Biochemist: The surface this nanobody covers combines helix, strand and loop residues of 5-formyltetrahydrofolate cyclo-ligase from the Terrabacteria group.

The target sequence is: MNKELLREKYKLIRKSITEKNIKDNIIYNKVINDDIVKKCSTILIYASFKDEVDTLKLIKFFLQNKRVAVPKIENNNMNFYYIKSLEELKSGYFGILEPVSNDLVTDFSNCVCITPGICFDLNGNRIGYGKGFYDKFFNEVDIYKIGLCYKKCLVRKIDVNKFDKTVEKVITD

The starting binder is: QVQLVESGGGLVQAGGSLRLSCAASGSTGSIKLTGWYRQAPGKQRELVAAILRRGSTIYADSVKGRFTLSRDNAKNTVYLQMNSLKPEDTAVYYCNVLAVQEYWGQGTQVTVSS

The two are predicted to dock like this:
Amino acid sequence: MNKELLREKYKLIRKSITEKNIKDNIIYNKVINDDIVKKCSTILIYASFKDEVDTLKLIKFFLQNKRVAVPKIENNNMNFYYIKSLEELKSGYFGILEPVSNDLVTDFSNCVCITPGICFDLNGNRIGYGKGFYDKFFNEVDIYKIGLCYKKCLVRKIDVNKFDKTVEKVITD
Amino acid sequence: QVQLVESGGGLVQAGGSLRLSCAASGSTGSIKLTGWYRQAPGKQRELVAAILRRGSTIYADSVKGRFTLSRDNAKNTVYLQMNSLKPEDTAVYYCNVLAVQEYWGQGTQVTVSS
């Protein structure tokens, strides 16, 4: 199944997920107990939108003792900006939360990237939203990557090209 | 399947050095990350250092500047060079490999005497 068919199929599956709050809590507990996450000083993490795995509780938790940065798309590039609280996220175009901070992340040592996707496979391959922002970012930055998805969105195999980047770990409910 | 053989632990005086080795065999082409973890008596296991497939490294704050992780791809072996050892570095050290699934070594004891 090609990427565009997987995108359409798994957008519908994710929209129909039941018991979202319970599943988000299971994922939350697995993320915060990851051994590498516990030792990293900085968390790069998306601000969840609509039916994505919830990350706002994760952001609030990590802010207690780590630096947290949230992505913003600018001039067709994705940059991460440090935030000090959830109040530094404001609704942008289409209601997607974006950081208002100008504090750009430029040092990616000891960082973890919590990575969104429509679906993942067991090898860490990812189907994103089709714009390639994360693949471009990961091409330039070598970083420990965790993908989050619901178990129903974990597929057997995703066919990828040589420019697609895998995540090291996929965490599901 | 991945099999791990650890070596290099032992007893050393504070200020000394040890080099741990973790040799991987089997389906090593799928390895995404290799790490060293340690567990001291009465404590939880903690990450010491990890190396990503493309070579970037992650170190726990407590070992930065003293420990160095390196890799020999021809031998499928990851090394942890431990310098300026302190008594608080005393622990069982475990090699860990992340591929499709996780693999652990049996552990090697490091004891740092004062």

Structural biologist: Every structure and binding outcome here is predicted rather than measured. Numbering runs sequentially along each chain, without an antibody scheme. Each mutant makes replacements in the best design so far and is compared with it.

Biochemist: Binder Leu33, in CDR1, rests against target Ile36 and Tyr144, and binder Ile58, in CDR2, against target Cys40. What is the verdict on Leu33Ile with Ile58Val?

Structural biologist: Strongly detrimental, by prediction. No reliable binding arrangement emerges. Both replacements are conservative, and their effects can't be separated.

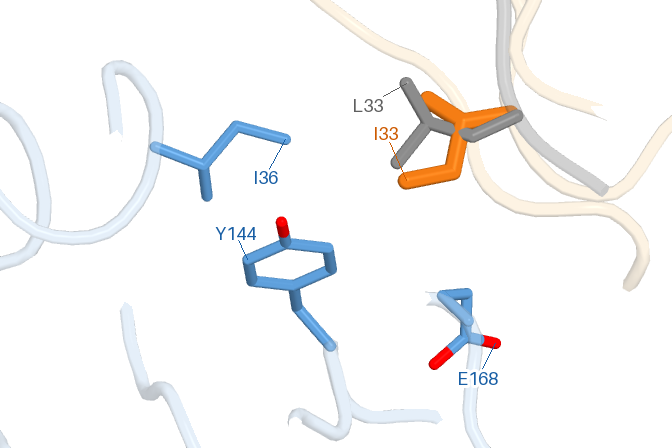
Leu33Ile near target Ile36, Tyr144 and Glu168, with the old side chain gray, the new one orange and target residues blue. Here and below, any dashes link polar atoms that lie close in one sampled model; the description keeps to bonds found in a majority of the models.

Biochemist: In CDR2, Leu52 contacts target Asp142, Ile143, Tyr144 and Glu168; in CDR3, Leu98 meets that same glutamate. Does Leu52Phe with Leu98Thr make a stronger or weaker binder?

Structural biologist: A much weaker one is predicted, with no dependable complex. The ring may crowd the interface, though threonine could also be responsible.

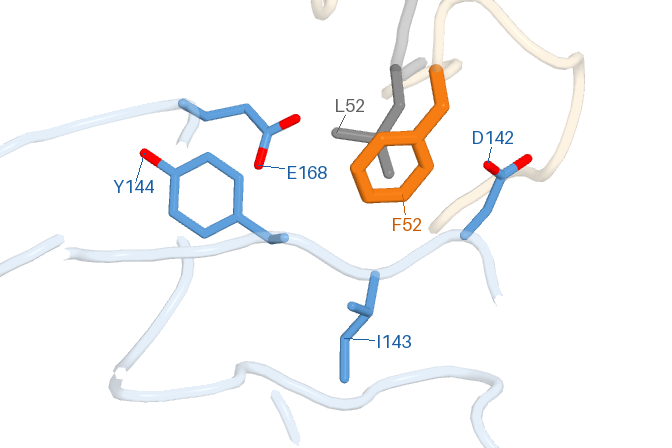
Leu52Phe beside target Asp142, Ile143, Tyr144 and Glu168.

Biochemist: Binder Ile58 touches target Cys40, while its CDR2 neighbour Tyr59 grazes target Asn110. Would Ile58Ala with Tyr59Glu hold more firmly?

Structural biologist: No, far less firmly in the model, and the binder's placement becomes uncertain. Lost hydrophobic bulk or the added negative charge might explain it.

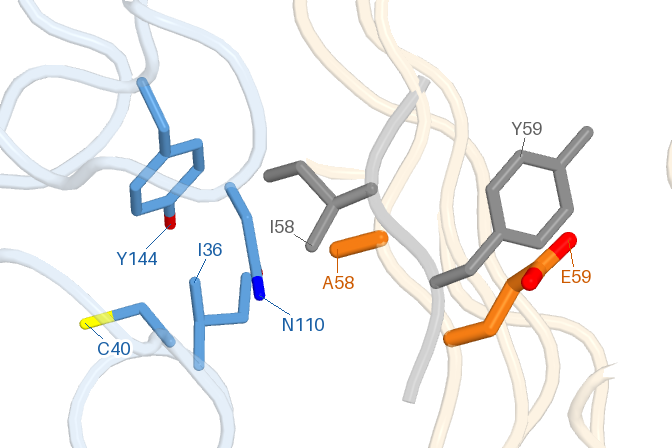
Ile58Ala and Tyr59Glu with target Ile36, Cys40, Asn110 and Tyr144.

Biochemist: Tell me whether Tyr59Leu alone, at that light contact with target Asn110, affects binding.

Structural biologist: It isn't predicted to, so tyrosine stays. Leucine also just brushes Asn110, suggesting that the ring contributes little.

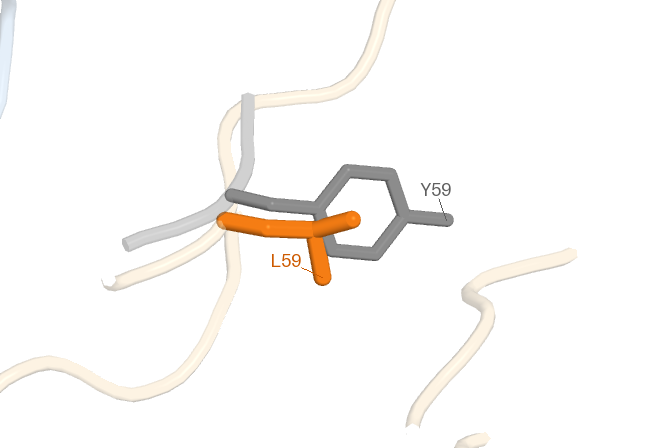
Tyr59Leu, with no target residue close enough to draw.

Biochemist: Binder Leu98 lies against target Glu168. Is the Leu98Phe mutant a stronger binder?

Structural biologist: No, it is predicted to be much weaker. There is no trustworthy complex to inspect, but a rigid ring may fit poorly here.

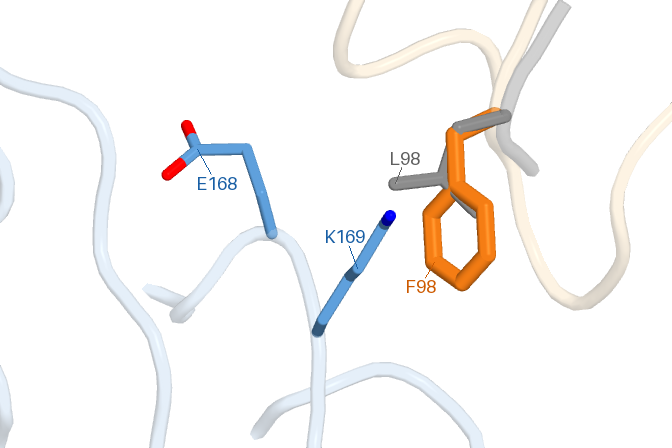
Leu98Phe near target Glu168 and Lys169.

Biochemist: Gly55, in CDR2, scarcely reaches target Asp142. What is the expected outcome of Gly55Lys?

Structural biologist: Binding is likely to be severely impaired, and no clear placement emerges. Although lysine could complement aspartate, the loop may need glycine's small size or backbone freedom.

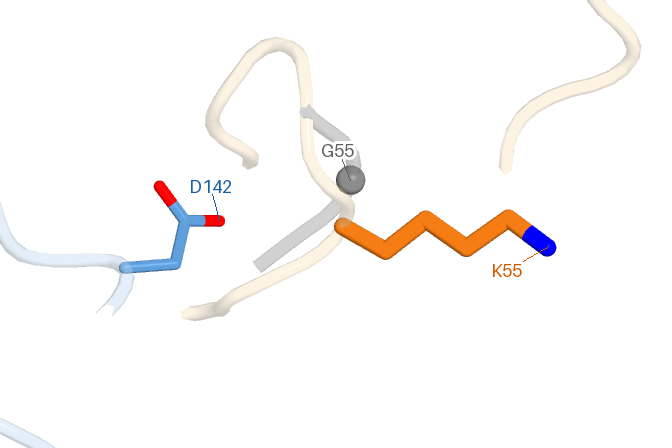
Gly55Lys beside target Asp142.

Biochemist: Back to binder Tyr59, skimming target Asn110. Your verdict on Tyr59Arg?

Structural biologist: Neutral in the prediction, so it isn't kept. Arginine hydrogen-bonds to Asn110 through its own backbone, with no evident benefit.

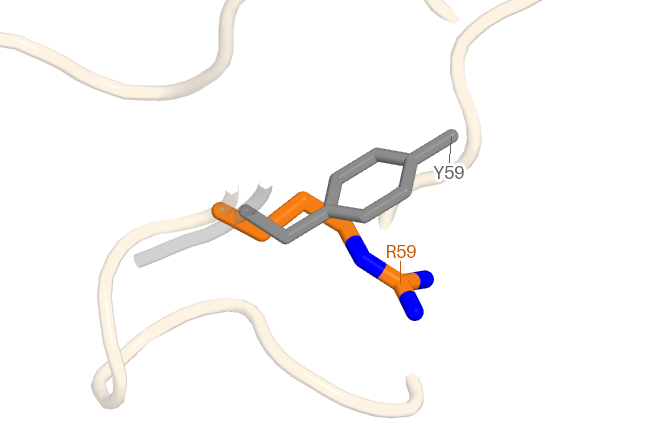
Tyr59Arg, with no target residue within drawing distance.

Biochemist: Binder Ile58 still leans on target Cys40. Is the Ile58Tyr mutant better described as stronger or weaker?

Structural biologist: Stronger, as modelled, and it becomes the best design so far. Tyrosine nestles against target Ile36, Asn110, Cys111 and Tyr144, hydrogen-bonding to the backbones of the last two. In the binder framework, Tyr37 gains a hydrogen bond to target Asp35, while Glu46 loses its salt bridge to target Lys39. Broader packing and polar anchoring probably outweigh that loss.

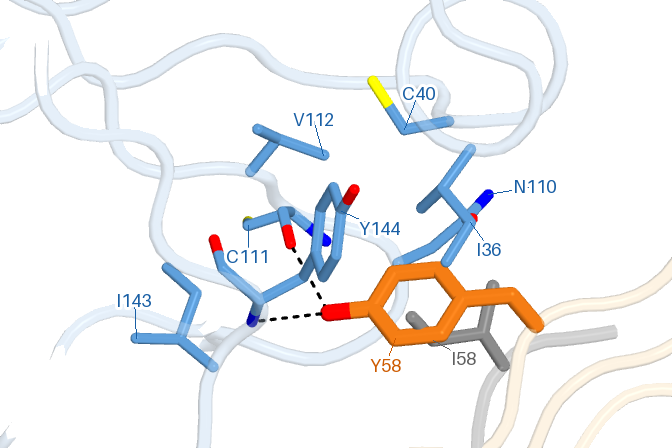
Ile58Tyr among target Ile36, Cys40, Asn110, Cys111 and Tyr144.

Biochemist: With Tyr58 anchored that way, binder Tyr59 now grazes target Lys39. Would Tyr58Met with Tyr59Thr grip more firmly?

Structural biologist: No, the predicted grip is weaker. Methionine still touches target Ile36 and Tyr144 but lacks both backbone bonds, and threonine makes no lasting contact. The missing bonds are a plausible cause, though neither replacement is isolated.

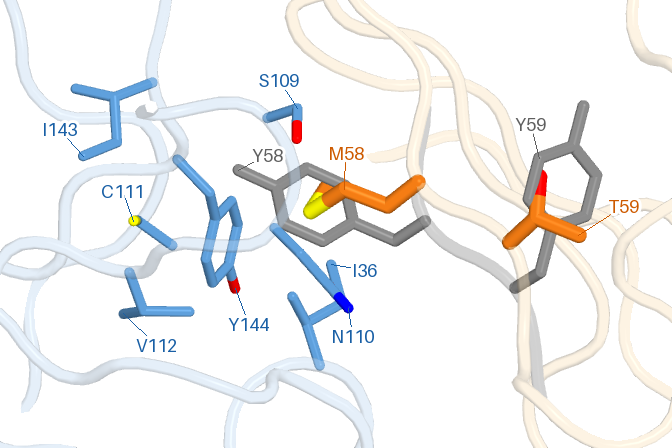
Tyr58Met and Tyr59Thr with target Ile36, Asn110, Cys111 and Tyr144.

Biochemist: The backbone of binder Gly55 now hydrogen-bonds to target Asp142. Does Gly55Phe affect binding?

Structural biologist: It seems to: predicted binding weakens sharply, leaving no credible complex. Lysine fares similarly, which suggests this loop position has little tolerance for large side chains.

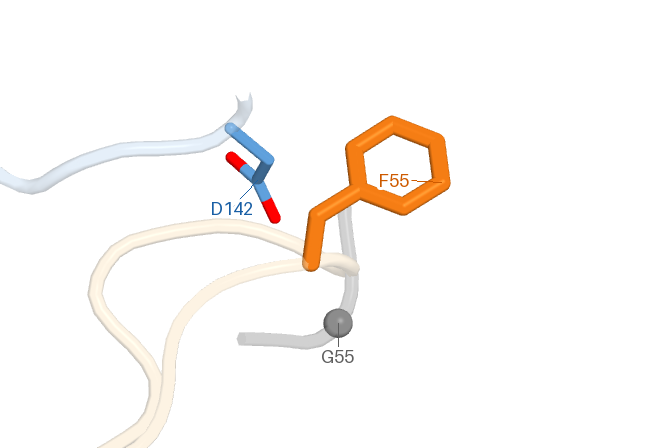
Gly55Phe laid onto the earlier design's pose, beside target Asp142.

Biochemist: Binder Tyr58 bonds to the backbones of target Cys111 and Tyr144. Is Tyr58Asn stronger?

Structural biologist: No, far weaker by computation, without a settled binding arrangement. Asparagine can form hydrogen bonds, but presumably lacks tyrosine's reach and packing surface.

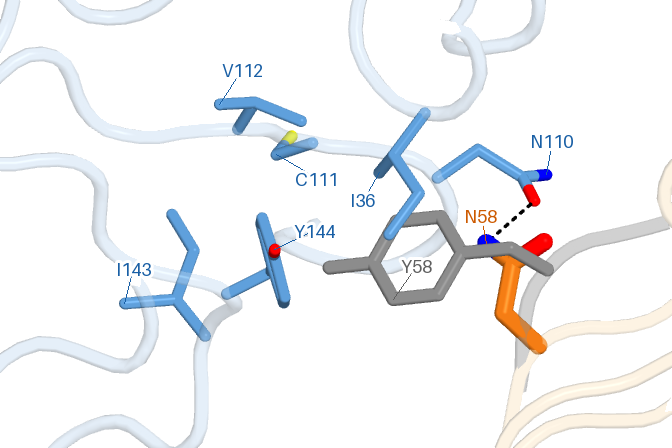
Tyr58Asn among target Ile36, Asn110, Cys111 and Tyr144.

Biochemist: Binder Leu33 now rests only on target Ile36. What should we expect from Leu33Val?

Structural biologist: Improved binding is predicted, and valine is carried forward. It contacts target Tyr144 and Glu168 instead, while binder Lys32 trades a hydrogen bond with target Val167 for one with Thr166. The shorter side chain may let CDR1 settle more comfortably.

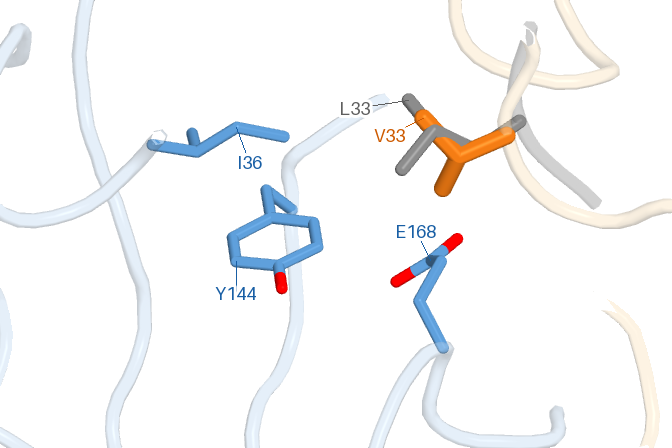
Leu33Val near target Ile36, Tyr144 and Glu168.

Biochemist: Binder Tyr58 retains its bonds to target Cys111 and Tyr144. What is the verdict on Tyr58Trp?

Structural biologist: Heavily detrimental in the model. Tryptophan lies against target Lys39 and Asn110 and hydrogen-bonds to the latter, but both backbone bonds disappear. Binder Gly55 also loses its bond to target Asp142. The larger ring, lacking a hydroxyl, apparently can't take tyrosine's place.

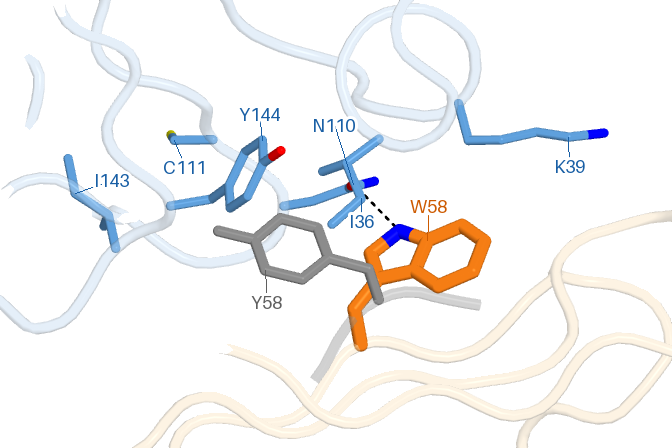
Tyr58Trp with target Ile36, Lys39, Asn110, Cys111 and Tyr144.

Biochemist: In CDR3, Leu98 now contacts target Lys169, and Val100 brushes target Leu122 and Asn123. Is Leu98Met with Val100Ile stronger or weaker?

Structural biologist: Stronger by prediction, so both are kept. Isoleucine sits against target Asn123, while methionine only skims target Tyr144, Glu168 and Lys169. Isoleucine's extra carbon or methionine's flexibility might help; neither can take the credit alone.

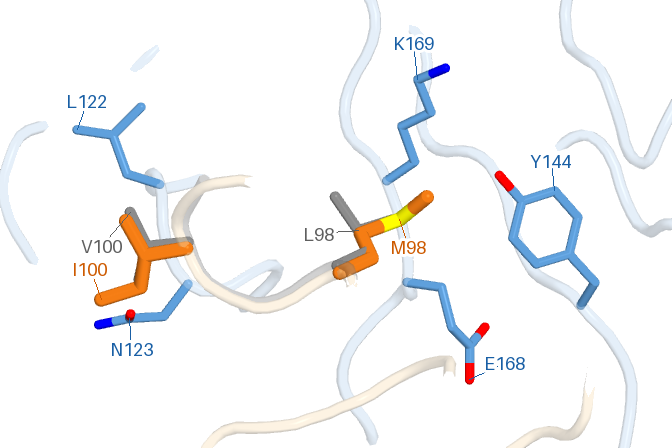
Leu98Met and Val100Ile near target Leu122, Asn123, Tyr144, Glu168 and Lys169.

Biochemist: Binder Val33 sits against target Tyr144 and Glu168. Would Val33Trp hold on more firmly?

Structural biologist: No, a much looser hold is expected, with no reliable placement. Tryptophan probably overfills a space that suits valine.

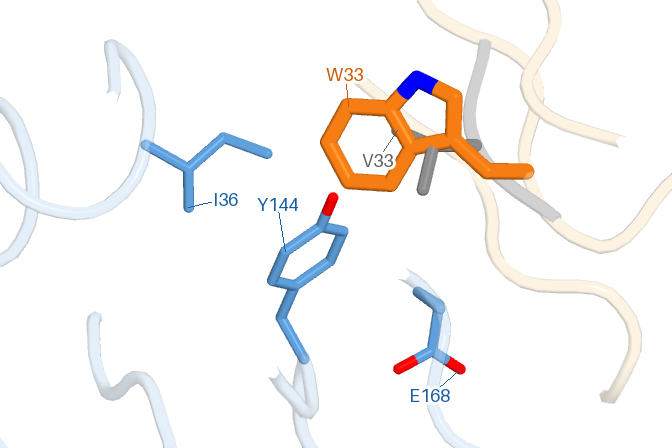
Val33Trp beside target Ile36, Tyr144 and Glu168.

Biochemist: Arg54, in CDR2, forms a salt bridge with target Asp142 and hydrogen-bonds to the backbones of target Phe138 and Val141. Tell me whether Arg54Tyr matters.

Structural biologist: It appears to: computed binding drops steeply. Tyrosine touches target Asp142 and Lys165 but makes none of those polar links. They probably matter more than relieving arginine's repulsion from nearby target Lys145.

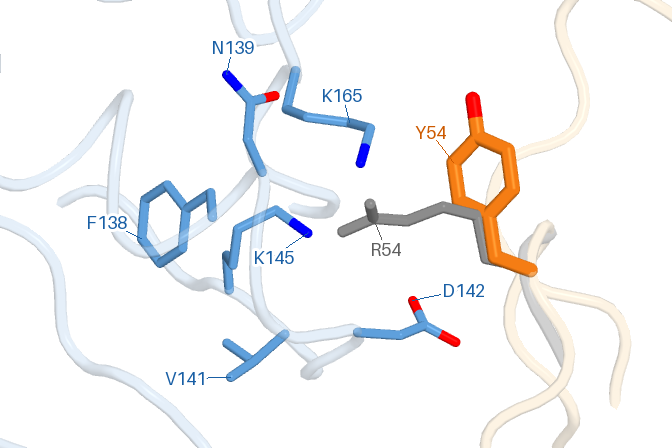
Arg54Tyr with target Phe138, Val141, Asp142, Lys145 and Lys165.

Biochemist: Binder Leu52 covers target Ile143 and Tyr144, while Ser56, also in CDR2, hydrogen-bonds to target Asp142. Is Leu52Gly with Ser56His stronger?

Structural biologist: No, much weaker as predicted, and no convincing complex results. Glycine removes a hydrophobic side chain and histidine may disrupt serine's bonding; either could be enough.

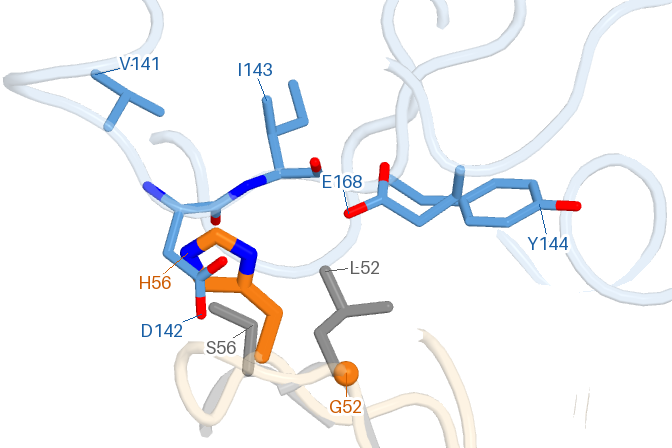
Leu52Gly and Ser56His laid onto the earlier design's pose, near target Asp142, Ile143 and Tyr144.

Biochemist: Binder Tyr58 still bonds to target Cys111 and Tyr144. What is expected of Tyr58Trp now that CDR3 has changed?

Structural biologist: Greatly impaired binding is again predicted, this time without a dependable arrangement. The altered CDR3 apparently doesn't compensate for losing tyrosine.

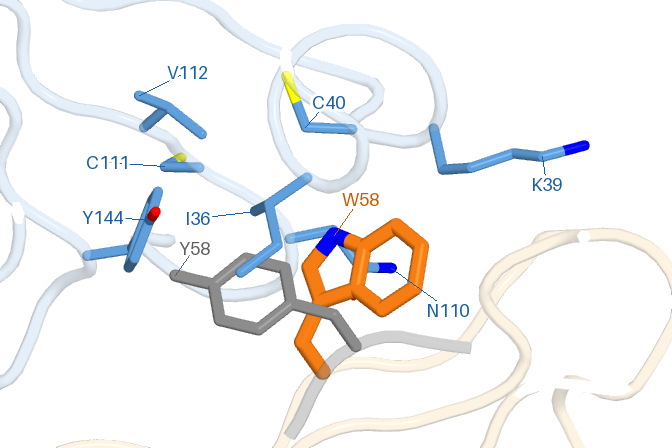
Tyr58Trp among target Ile36, Lys39, Cys40, Asn110, Cys111 and Tyr144.

Biochemist: Which design is best overall?

Structural biologist: The one carrying Leu33Val, Ile58Tyr, Leu98Met and Val100Ile, which is predicted to bind far better than the starting nanobody.

Its sequence is: QVQLVESGGGLVQAGGSLRLSCAASGSTGSIKVTGWYRQAPGKQRELVAAILRRGSTYYADSVKGRFTLSRDNAKNTVYLQMNSLKPEDTAVYYCNVMAIQEYWGQGTQVTVSS

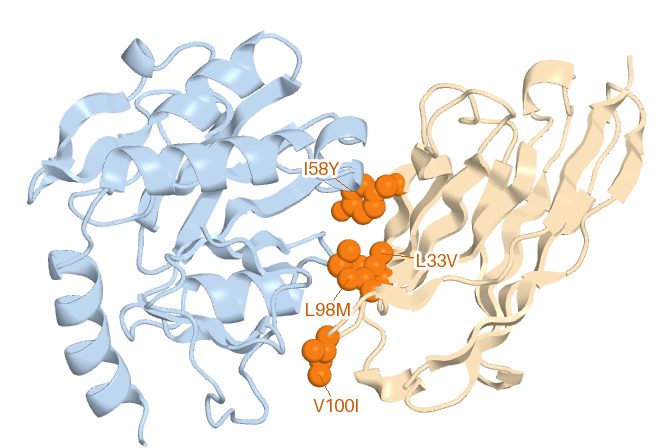
The final complex, with the target pale blue, the binder pale orange and side chains that differ from the start as orange spheres.

Biochemist: So what does this target want from a binder?

Structural biologist: The predictions favor a CDR2 that combines packing with hydrogen bonds to the target's backbone. That means tyrosine at binder position 58, reaching target Cys111 and Tyr144, and arginine at 54, reaching target Phe138 and Val141 while pairing with Asp142. The binder's small Gly55 and Ser56 bond to that same aspartate, and its Leu52 covers target Ile143 and Tyr144, although positions 52 and 56 are only changed in double mutants.

Elsewhere on the binder, they favor compact valine at 33, and methionine at 98 together with isoleucine at 100. Binder Lys32, Tyr37 and Leu47 also make contacts but are never varied, while position 59 accepts leucine or arginine without gain. The predictions argue against large side chains at 55, aromatic bulk at 33, 54 or 98, and giving up the tyrosine at 58.